# Tuning a Nanobody Against the Ribonuclease VapC

The target is VapC, a bacterial ribonuclease best known as the toxin half of a toxin–antitoxin pair. Every structure and every binding outcome below is computed; none is measured in the laboratory.

Target sequence: MIVLDTSVISEIFRPSPEPRVVEWLVSLTGDVAITSIALAELLAGVRRLPDGRRKDELAQRIGEAIAPYRGSRSVLAFDDDAAERYAEVLVSREAAGAPVGTAEAQIAAICLAHGATCATRNVKDFQHTGVELVDPWKGDA

The binder is a nanobody, a single antibody domain that reaches its target mainly through three loops, CDR1 to CDR3.

Starting nanobody: QVQLVESGGGLVQAGGSLRLSCAASGSISNFFSMGWYRQAPGKQRELVAAIIMGVSRFYADSVKGRFTLSRDNAKNTVYLQMNSLKPEDTAVYYCNVNSDASYWGQGTQVTVSS

Here is the predicted structure of the unmutated complex.
């Protein structure tokens, strides 16, 4: 299972996405998921845009992209199993001297609960969490 | 299990147009990506155009403004409209769908004569 974080999902909505990231995304097979946290970040980002056509069009595009995940694919929740992984993540990052932001810790916890690899541009934000990571901008070998 | 049937290739003069079709068995709304690759003789296969997550369209720089990717959900079909064709567009064009696995069509030949 590959979980796409907000940075990766946001790339496909840019006017000129990075070709390396597009090629990686096009090649994805099997279980692809997002977290409820990443969904919340996407939706909040759209609501912060100035009212107008661009905001409305982006909101529609995001809604259409996410609809299959709400139907047959998963938007992964922060549930009680993720809460146990979250406690482990916080303590591990504190022990490493690198406190983690709440959103990143929740995303990492969800990924651990599902045994998922997290695809992200911000690999440093997830180090020492125990999550397997891939950075589509750098190519994973 | 997904099966892909490509059509619409052929011979056309430079400046002409062709429309490629790729009909997929099963629901295309459950795929992560769907697109077209091409391979010219002696060259590597290259991504031409793709739909990602059903909404984001990507085009290679060499085809931007000339090729248009569209989708008919009722027919489970993706189209590549190719306008202002050039001899450099001569290649075998492959449909690709990625879902539970990677699925490929057998290819359709496009030949653009000068």
């Amino acid at each position: 299972m590959i979980v796409l974080d907000t940075s990766v999902i946001s790339e496909i909505f840019r006017p000129s996405p990075e070709p390396r990231v597009v090629e990686w995304l096009v090649s994805l097979t099997g279980d692809v998921a997002i977290t409820s946290i990443a969904l919340a970040e996407l939706l909040a980002g759209v609501r912060r845009l100035p009212d107008g056509r661009r905001k409305d069009e982006l909101a529609q595009r995001i809604g259409e992209a996410i609809a299959p995940y709400r139907g047959s694919r998963s938007v992964l929740a922060f549930d009680d199993d993720a809460a146990e992984r979250y406690a482990e993540v916080l303590v591990s990052r504190e022990a490493a001297g690198a406190p983690v932001g709440t959103a990143e810790a929740q995303i990492a916890a969800i990924c651990l609960a599902h045994g998922a690899t997290c695809a992200t541009r911000n690999v440093k934000d997830f180090q020492h969490t125990g999550v397997e990571l891939v950075d589509p901008w750098k190519g994973d070998a | 299990q997904v099966q892909l049937v490509e059509s619409g290739g052929g011979l056309v003069q430079a400046g002409g147009s062709l429309r490629l079709s790729c009909a997929a068995s099963g629901s295309i709304s459950n795929f992560f990506s769907m697109g077209w690759y091409r391979q010219a003789p002696g060259k590597q296969r290259e991504l031409v155009a793709a739909i990602i997550m059903g909404v984001s369209r990507f085009y290679a720089d060499s085809v931007k403004g000339r090729f248009t990717l569209s989708r008919d959900n009722a027919k489970n079909t993706v189209y590549l409209q190719m306008n202002s064709l050039k001899p450099e567009d001569t290649a075998v064009y492959y449909c690709n769908v990625n879902s539970d696995a990677s699925y490929w069509g057998q290819g359709t030949q496009v030949t653009v004569s000068s």

Both chains are numbered sequentially from the first residue shown, so the nanobody numbers follow no antibody scheme.

The site on the target is largely greasy. Helix residues such as Ile12, Phe13, Val22, Leu25, Val26, Ala65 and Tyr69 form most of it, while Glu23, Arg61 and Glu64 add charge. A loop from Leu28 to Val32 borders it and offers backbone groups for hydrogen bonds. The nanobody lays CDR1 and CDR2 over the greasy part and CDR3 along the loop.

Each trial makes its replacements in the parent, the best design so far. A variant becomes the new parent only if it is predicted to bind better; otherwise its replacements are dropped.

## Trial 1: F32L/S99G

In CDR1, the nanobody's Phe32 packs against the target's Leu4, Leu25, Leu28, Val32 and Tyr69. In CDR3, Ser99 pairs backbone to backbone with the target's Gly30.

Bottom line on F32L/S99G: predicted binding is unaffected. Leu32 keeps only Leu25 and Leu28, while Gly99 keeps the backbone bond. Leucine is smaller than phenylalanine but still greasy, which may be enough here.

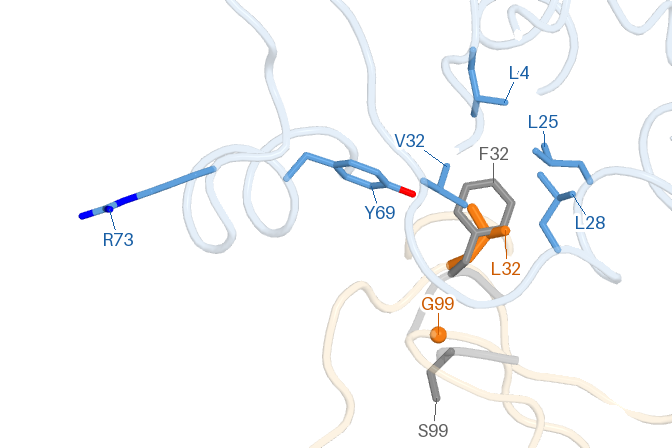
F32L and S99G near the target's Leu4, Leu25, Leu28, Val32 and Tyr69, with the old side chains in gray, the new ones in orange and the target in blue. Throughout, dashed lines are the polar contacts of just the one model drawn; some don't hold up in repeat predictions, and the text doesn't count them.

## Trial 2: S33G/A50D

Ser33, in CDR1, packs on the target's Val26 and hydrogen-bonds to its backbone. Ala50, at the start of CDR2, only grazes Val26.

Next to the parent, the S33G/A50D variant is predicted to bind the target far worse. The model finds no dependable placement for either new residue. Aspartate brings a negative charge close to greasy Val26, and glycine has no side chain to replace serine's contacts. Either could be to blame.

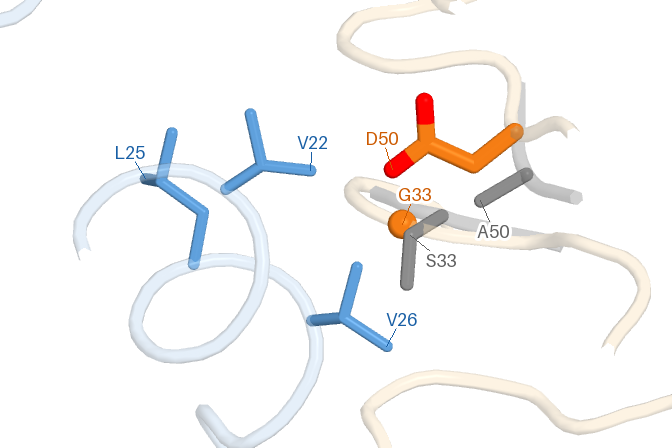
S33G and A50D beside the target's Val22, Leu25 and Val26.

## Trial 3: F31I/V55M

Phe31, in CDR1, has no lasting contact with the target. Val55, in CDR2, packs on the target's Phe13, Glu64 and Ala65.

Grafting F31I/V55M onto the parent is predicted to leave its grip on the target unchanged. Ile31 lightly touches Tyr69, and Met55 retains just a faint contact with Ala65. Ser56 also stops packing on Ile12, and Asp100 loses its backbone bond to Gly30. Leu47 gains packing on Glu23, but the contacts alone don't explain why the result holds level.

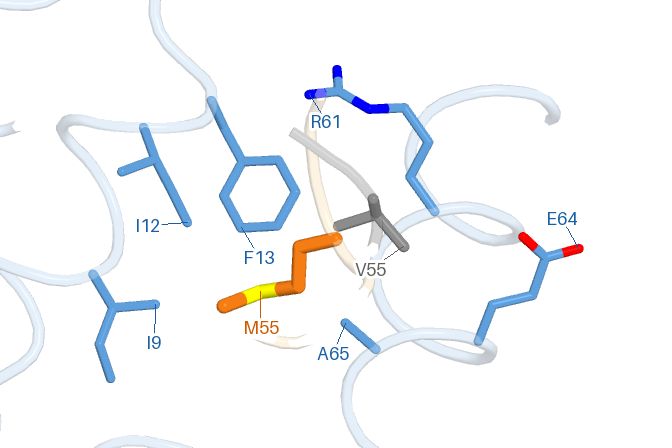
V55M near the target's Phe13, Arg61, Glu64 and Ala65.

## Trial 4: F31W/D100N

Phe31 still has no lasting partner. Asp100, in CDR3, pairs through its backbone with the target's Gly30.

Bottom line on F31W/D100N: binding is predicted to be unaffected. Trp31 finds no steady contact either, and Asn100 keeps the backbone bond. That bond doesn't depend on the side chain, which probably explains why losing aspartate's charge costs little.

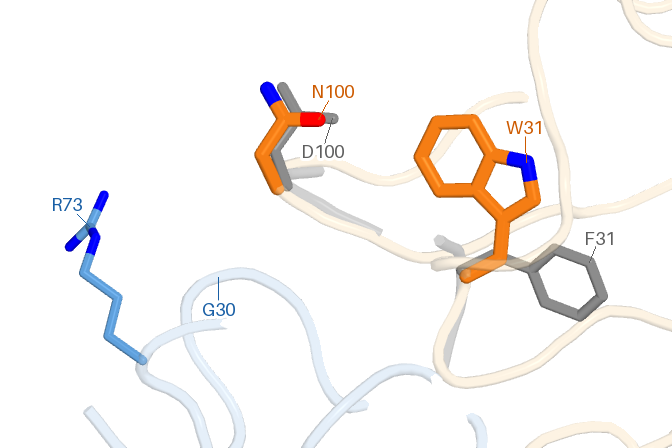
F31W and D100N, with the target's Gly30 and Arg73.

## Trial 5: F31I/S33D

Phe31 remains without a steady contact, while Ser33 packs on Val26 and bonds to its backbone.

Next to the parent, the F31I/S33D variant is predicted to bind the target worse. Asp33 still packs on Val26 but loses the hydrogen bond. Leu47, Ile52 and Phe58 gain packing on Glu23, Val22 and Pro19, without rescuing the result. A likely reason is that a negative charge sits poorly against a greasy valine.

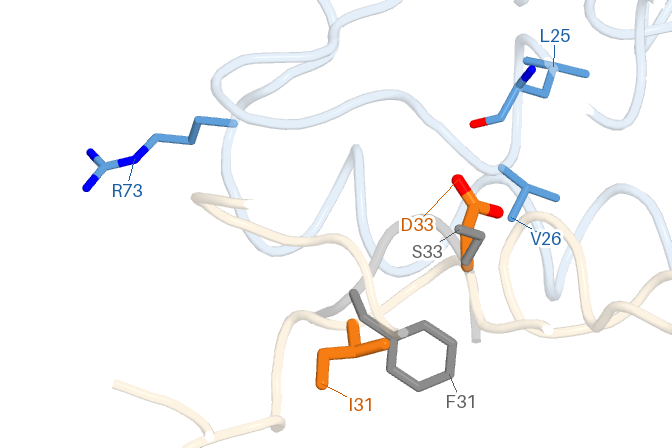
F31I and S33D near the target's Leu25, Val26 and Arg73.

## Trial 6: S99Y/A101G

Both positions lie in CDR3. Ser99 holds Gly30 backbone to backbone, and Ala101 lightly touches the target's Thr29 and Gly30.

Grafting S99Y/A101G onto the parent is expected to leave its grip on the target unchanged. Tyr99 merely brushes Gly30, Gly101 touches what alanine touched, and Asp100 loses its own bond to Gly30. New packing by Leu47 on Glu23 and Phe58 on Pro19 may offset those losses.

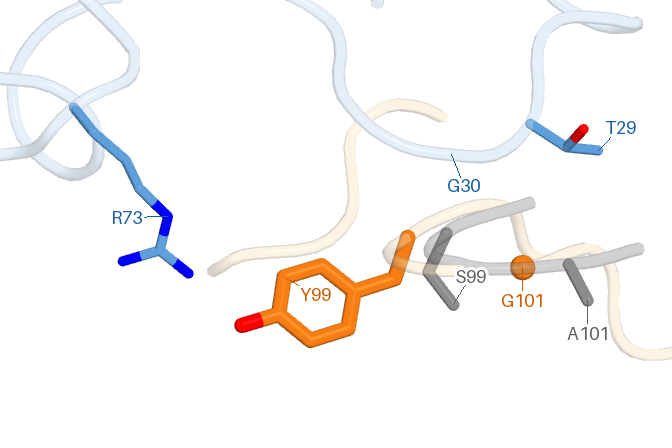
S99Y and A101G along the target's Thr29 and Gly30.

## Trial 7: S33V/V55R

Ser33 has its packing and hydrogen bond at Val26. Val55 packs on Phe13, Glu64 and Ala65.

Bottom line on S33V/V55R: much poorer predicted binding. Neither new residue has a dependable placement. Arginine is large and charged where a small, greasy side chain sat, and valine cannot replace serine's side-chain hydrogen bond. The trial can't separate the two effects.

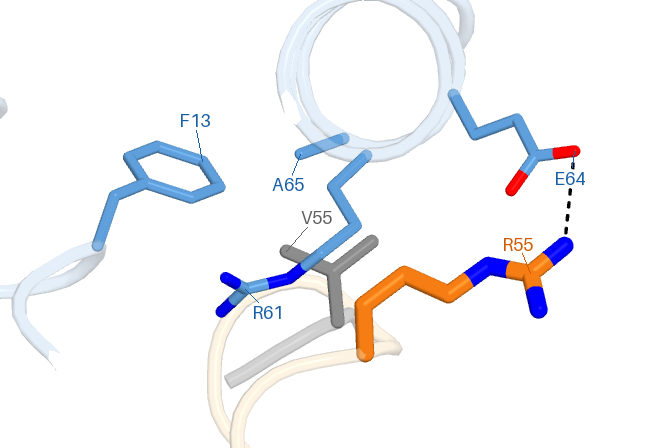
V55R near the target's Phe13, Arg61, Glu64 and Ala65.

## Trial 8: F32I/S33G

These CDR1 neighbors cover much of the greasy site: Phe32 packs on Leu4, Leu25, Leu28, Val32 and Tyr69, and Ser33 engages Val26.

Next to the parent, the F32I/S33G variant is predicted to bind the target worse. Ile32 keeps only Leu25 and Val32, and Gly33 has no steady contact. Asn98, in CDR3, also loses its hydrogen bond to Val26's backbone and its packing on Thr29. Two smaller side chains probably leave too much of the greasy surface uncovered.

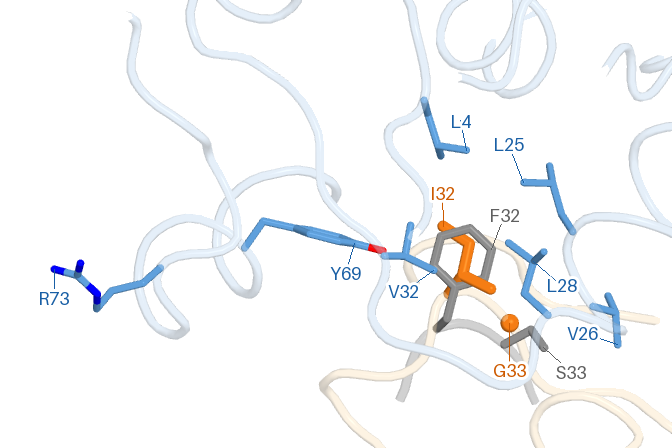
F32I and S33G over the target's Leu4, Leu25, Val26, Leu28, Val32 and Tyr69.

## Trial 9: M53Y/S99L

Met53, in CDR2, packs on the target's Ile12, Ala65 and Tyr69. Ser99 makes its backbone bond to Gly30.

Grafting M53Y/S99L onto the parent is predicted to loosen its grip on the target. Tyr53 packs on Leu4 and Ile12 but gives up Ala65 and Tyr69. Leu99 keeps its backbone bond, while Val55 loses Phe13 and Asp100 loses Gly30. Rigid, bulky tyrosine may fit this spot less well than flexible methionine, though S99L could contribute.

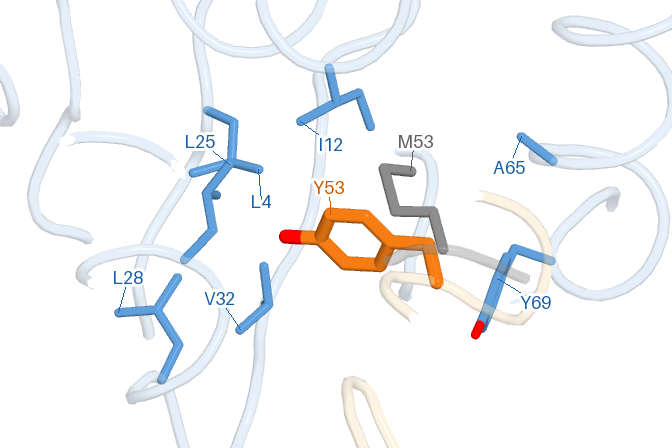
M53Y near the target's Leu4, Ile12, Ala65 and Tyr69.

## Trial 10: S33V/S99G

Ser33 is again the residue at Val26, and Ser99 the one paired with Gly30.

Bottom line on S33V/S99G: poorer predicted binding. Val33 packs on Leu25 and Val26 but has no side-chain hydrogen bond, and Gly99 loses steady contact. Asn98 also lets go of Val26 and Thr29. Greasy packing alone apparently doesn't make up for the lost polar contacts.

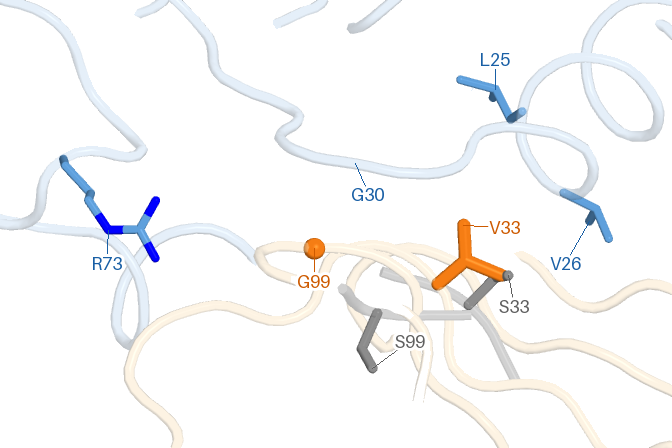
S33V and S99G near the target's Leu25, Val26 and Gly30.

## Trial 11: N30P/F58Y

Asn30, in CDR1, barely reaches the target's Ser72. Phe58, at the far end of CDR2, packs on Val22.

Next to the parent, the N30P/F58Y variant is predicted to bind the target equally well. Pro30 now packs on Pro68 and Tyr69, and Tyr58 stays on Val22. Tyrosine keeps the aromatic ring, which fits the lack of change at that position.

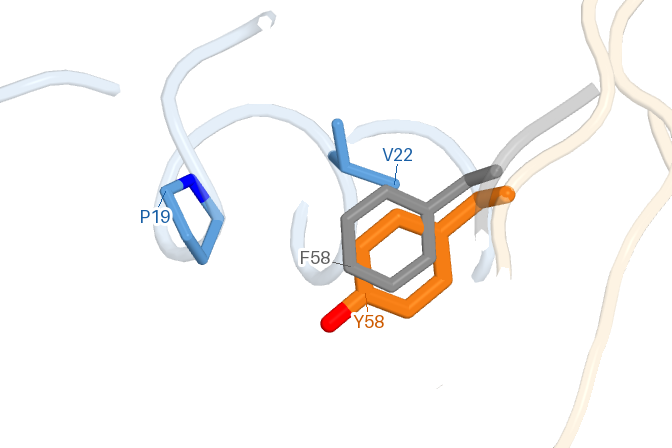
F58Y beside the target's Pro19 and Val22.

## Trial 12: N30L/S33V

Asn30 makes only its faint contact with Ser72, and Ser33 holds Val26.

Grafting N30L/S33V onto the parent is predicted to loosen its grip on the target. Leu30 just grazes Tyr69. Val33 packs on Leu25 and Val26, but the hydrogen bonds of Ser33 and Asn98 to Val26 disappear, as does Ser99's bond to Gly30. Valine's inability to hydrogen-bond through its side chain is again a plausible cause.

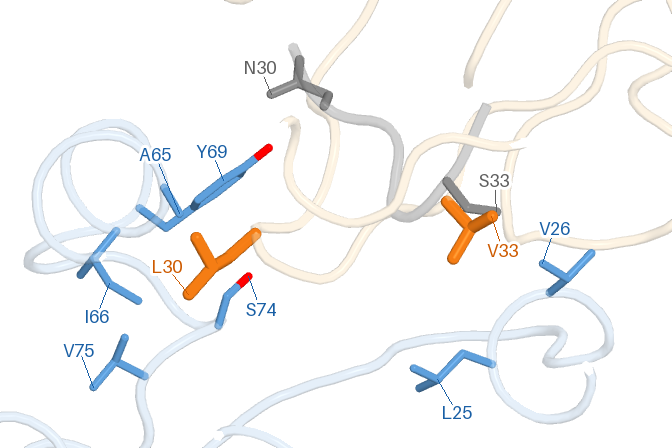
N30L and S33V near the target's Leu25, Val26 and Tyr69.

## Trial 13: S29L/F31D/N98S

Ser29 and Phe31, both in CDR1, lack steady contacts. Asn98 hydrogen-bonds to Val26's backbone and packs on Thr29.

Bottom line on S29L/F31D/N98S: predicted binding is unaffected. Leu29 and Asp31 remain without steady contacts, and Ser98 only skims Leu28 and Thr29. Asp100 loses its bond to Gly30, while Leu47 and Phe58 gain packing on Glu23 and Pro19. Those gains may balance the losses.

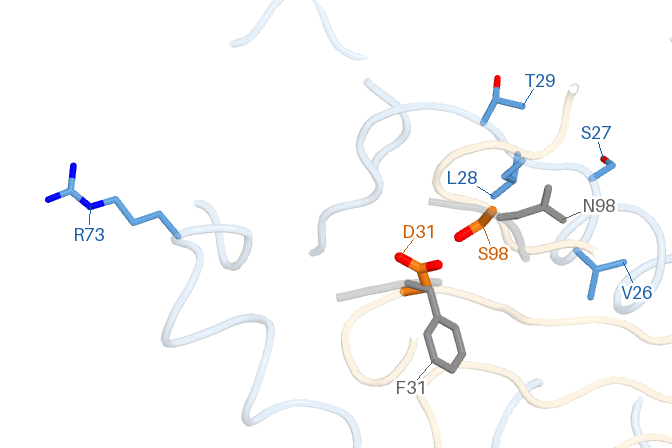
F31D and N98S near the target's Val26, Leu28 and Thr29.

## Trial 14: F58Y/D100G

Phe58 packs on Val22, and Asp100 pairs backbone to backbone with Gly30.

Next to the parent, the F58Y/D100G variant is predicted to bind the target better, so both replacements are carried forward. Tyr58 packs on Pro19 and Val22 and hydrogen-bonds to Glu23. Gly100 only skims the loop, but Ala101 gains a backbone bond to Thr29 and Val55 one to Arg61. Tyrosine's hydroxyl allows a polar contact phenylalanine can't make; still, F58Y changed little alongside N30P, so the credit stays shared.

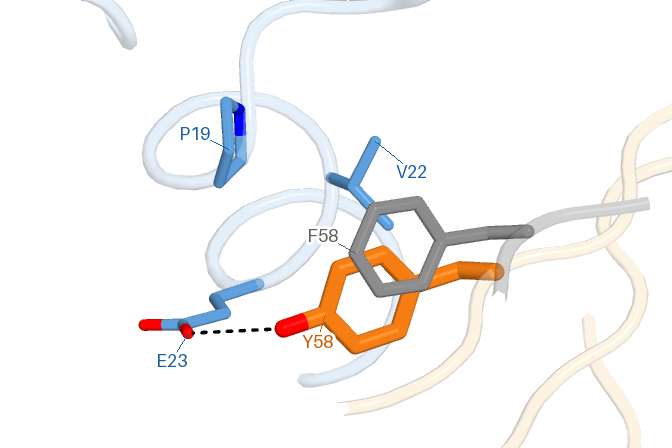
F58Y beside the target's Pro19, Val22 and Glu23.

## Trial 15: F31A/S33T

In this new parent, Phe31 has no steady contact, and Ser33 has slackened to a light touch on Val26.

Grafting F31A/S33T onto the parent is predicted to improve its grip on the target, and both replacements stay. Thr33 packs on Val26, and Ala31 lightly touches Tyr69. Ala50 and Ile52 lose some packing on Val26 and Leu25. Threonine adds a methyl group while remaining polar, which plausibly suits this spot.

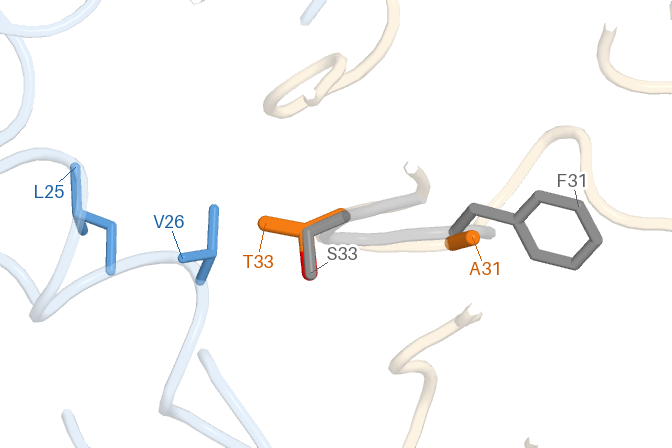
F31A and S33T near the target's Leu25 and Val26.

## Trial 16: S29L/I52L/S56T

Ser29 grazes the target's Pro68. In CDR2, Ile52 packs on Ile12, Val22 and Val26, while Ser56 packs on Ile12 and hydrogen-bonds to its backbone.

Bottom line on S29L/I52L/S56T: improved predicted binding, and all three replacements join the parent. Leu29 has no steady contact, and Leu52 keeps only Val22. Thr56 retains serine's contacts and adds packing on Pro17 and a hydrogen bond to Arg61. Threonine's mix of methyl and hydroxyl may help, but the trial doesn't isolate it.

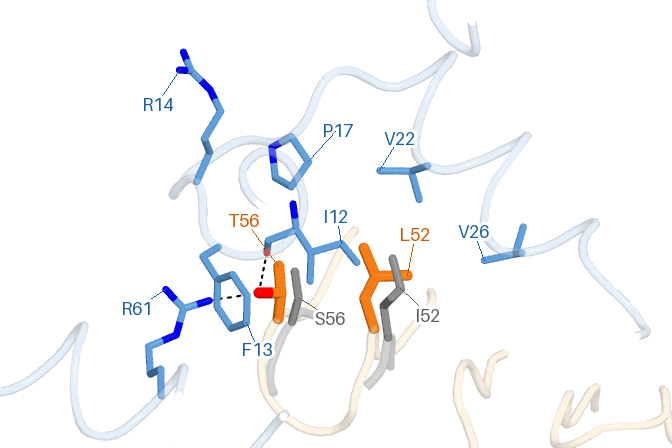
I52L and S56T near the target's Ile12, Pro17, Val22 and Arg61.

## Trial 17: L52I/T56L

Leu52 packs on Val22. Thr56 packs on Ile12 and Pro17 and hydrogen-bonds to Ile12's backbone and to Arg61.

Next to the parent, the L52I/T56L variant is predicted to bind the target worse, so Leu52 and Thr56 stay. Ile52 gains Ile12, Leu25 and Val26, and Leu56 still packs on Ile12 and Pro17, but both of position 56's hydrogen bonds vanish. Leucine's side chain can't form them, which is the likeliest cost.

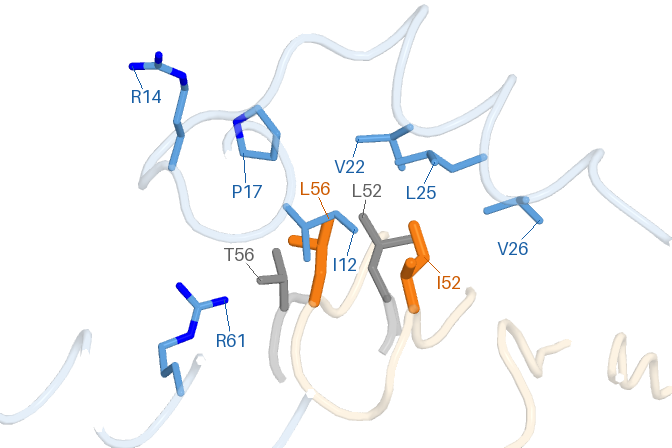
L52I and T56L near the target's Ile12, Pro17, Val22 and Arg61.

## The final design

The best design is the parent from Trial 16, carrying S29L, F31A, S33T, I52L, S56T, F58Y and D100G. It is predicted to bind far better than the starting nanobody.

Final nanobody: QVQLVESGGGLVQAGGSLRLSCAASGSILNAFTMGWYRQAPGKQRELVAAILMGVTRYYADSVKGRFTLSRDNAKNTVYLQMNSLKPEDTAVYYCNVNSGASYWGQGTQVTVSS

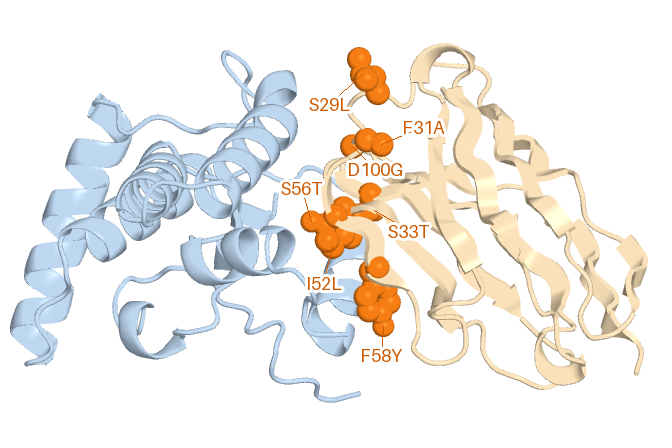
The whole final complex, with the target in pale blue, the nanobody in pale orange and the side chains that differ from the start as orange spheres.

## What this target wants from a binder

The predictions favor a greasy CDR1 and CDR2 surface with a few well-placed polar groups. At position 32, phenylalanine covers the pocket around Leu4, Leu25 and Val32; leucine seems tolerated, while isoleucine appears only in a weaker pair.

Position 33, against Val26, favors a small side chain that is both polar and partly greasy. Threonine appears in an improved design, whereas glycine, aspartate and valine appear only in weaker ones, always with a partner replacement.

In CDR2, position 53 suits methionine, and position 55 a modest greasy side chain; arginine there coincides with a large predicted loss. Position 56 favors threonine, which can both pack and hydrogen-bond. Position 58 wants an aromatic ring, with tyrosine able to reach Glu23. Leucine at 52 belongs to the best design, but its own share is unproven.

CDR3 works largely through its backbone along Thr29 and Gly30, so its side chains at 99 and 100 look more forgiving. Position 31 accepts many side chains, fitting its lack of firm contacts. The main things to avoid are charge facing Val26 or the Phe13–Ala65 patch, and swaps that gain grease but give up hydrogen bonds.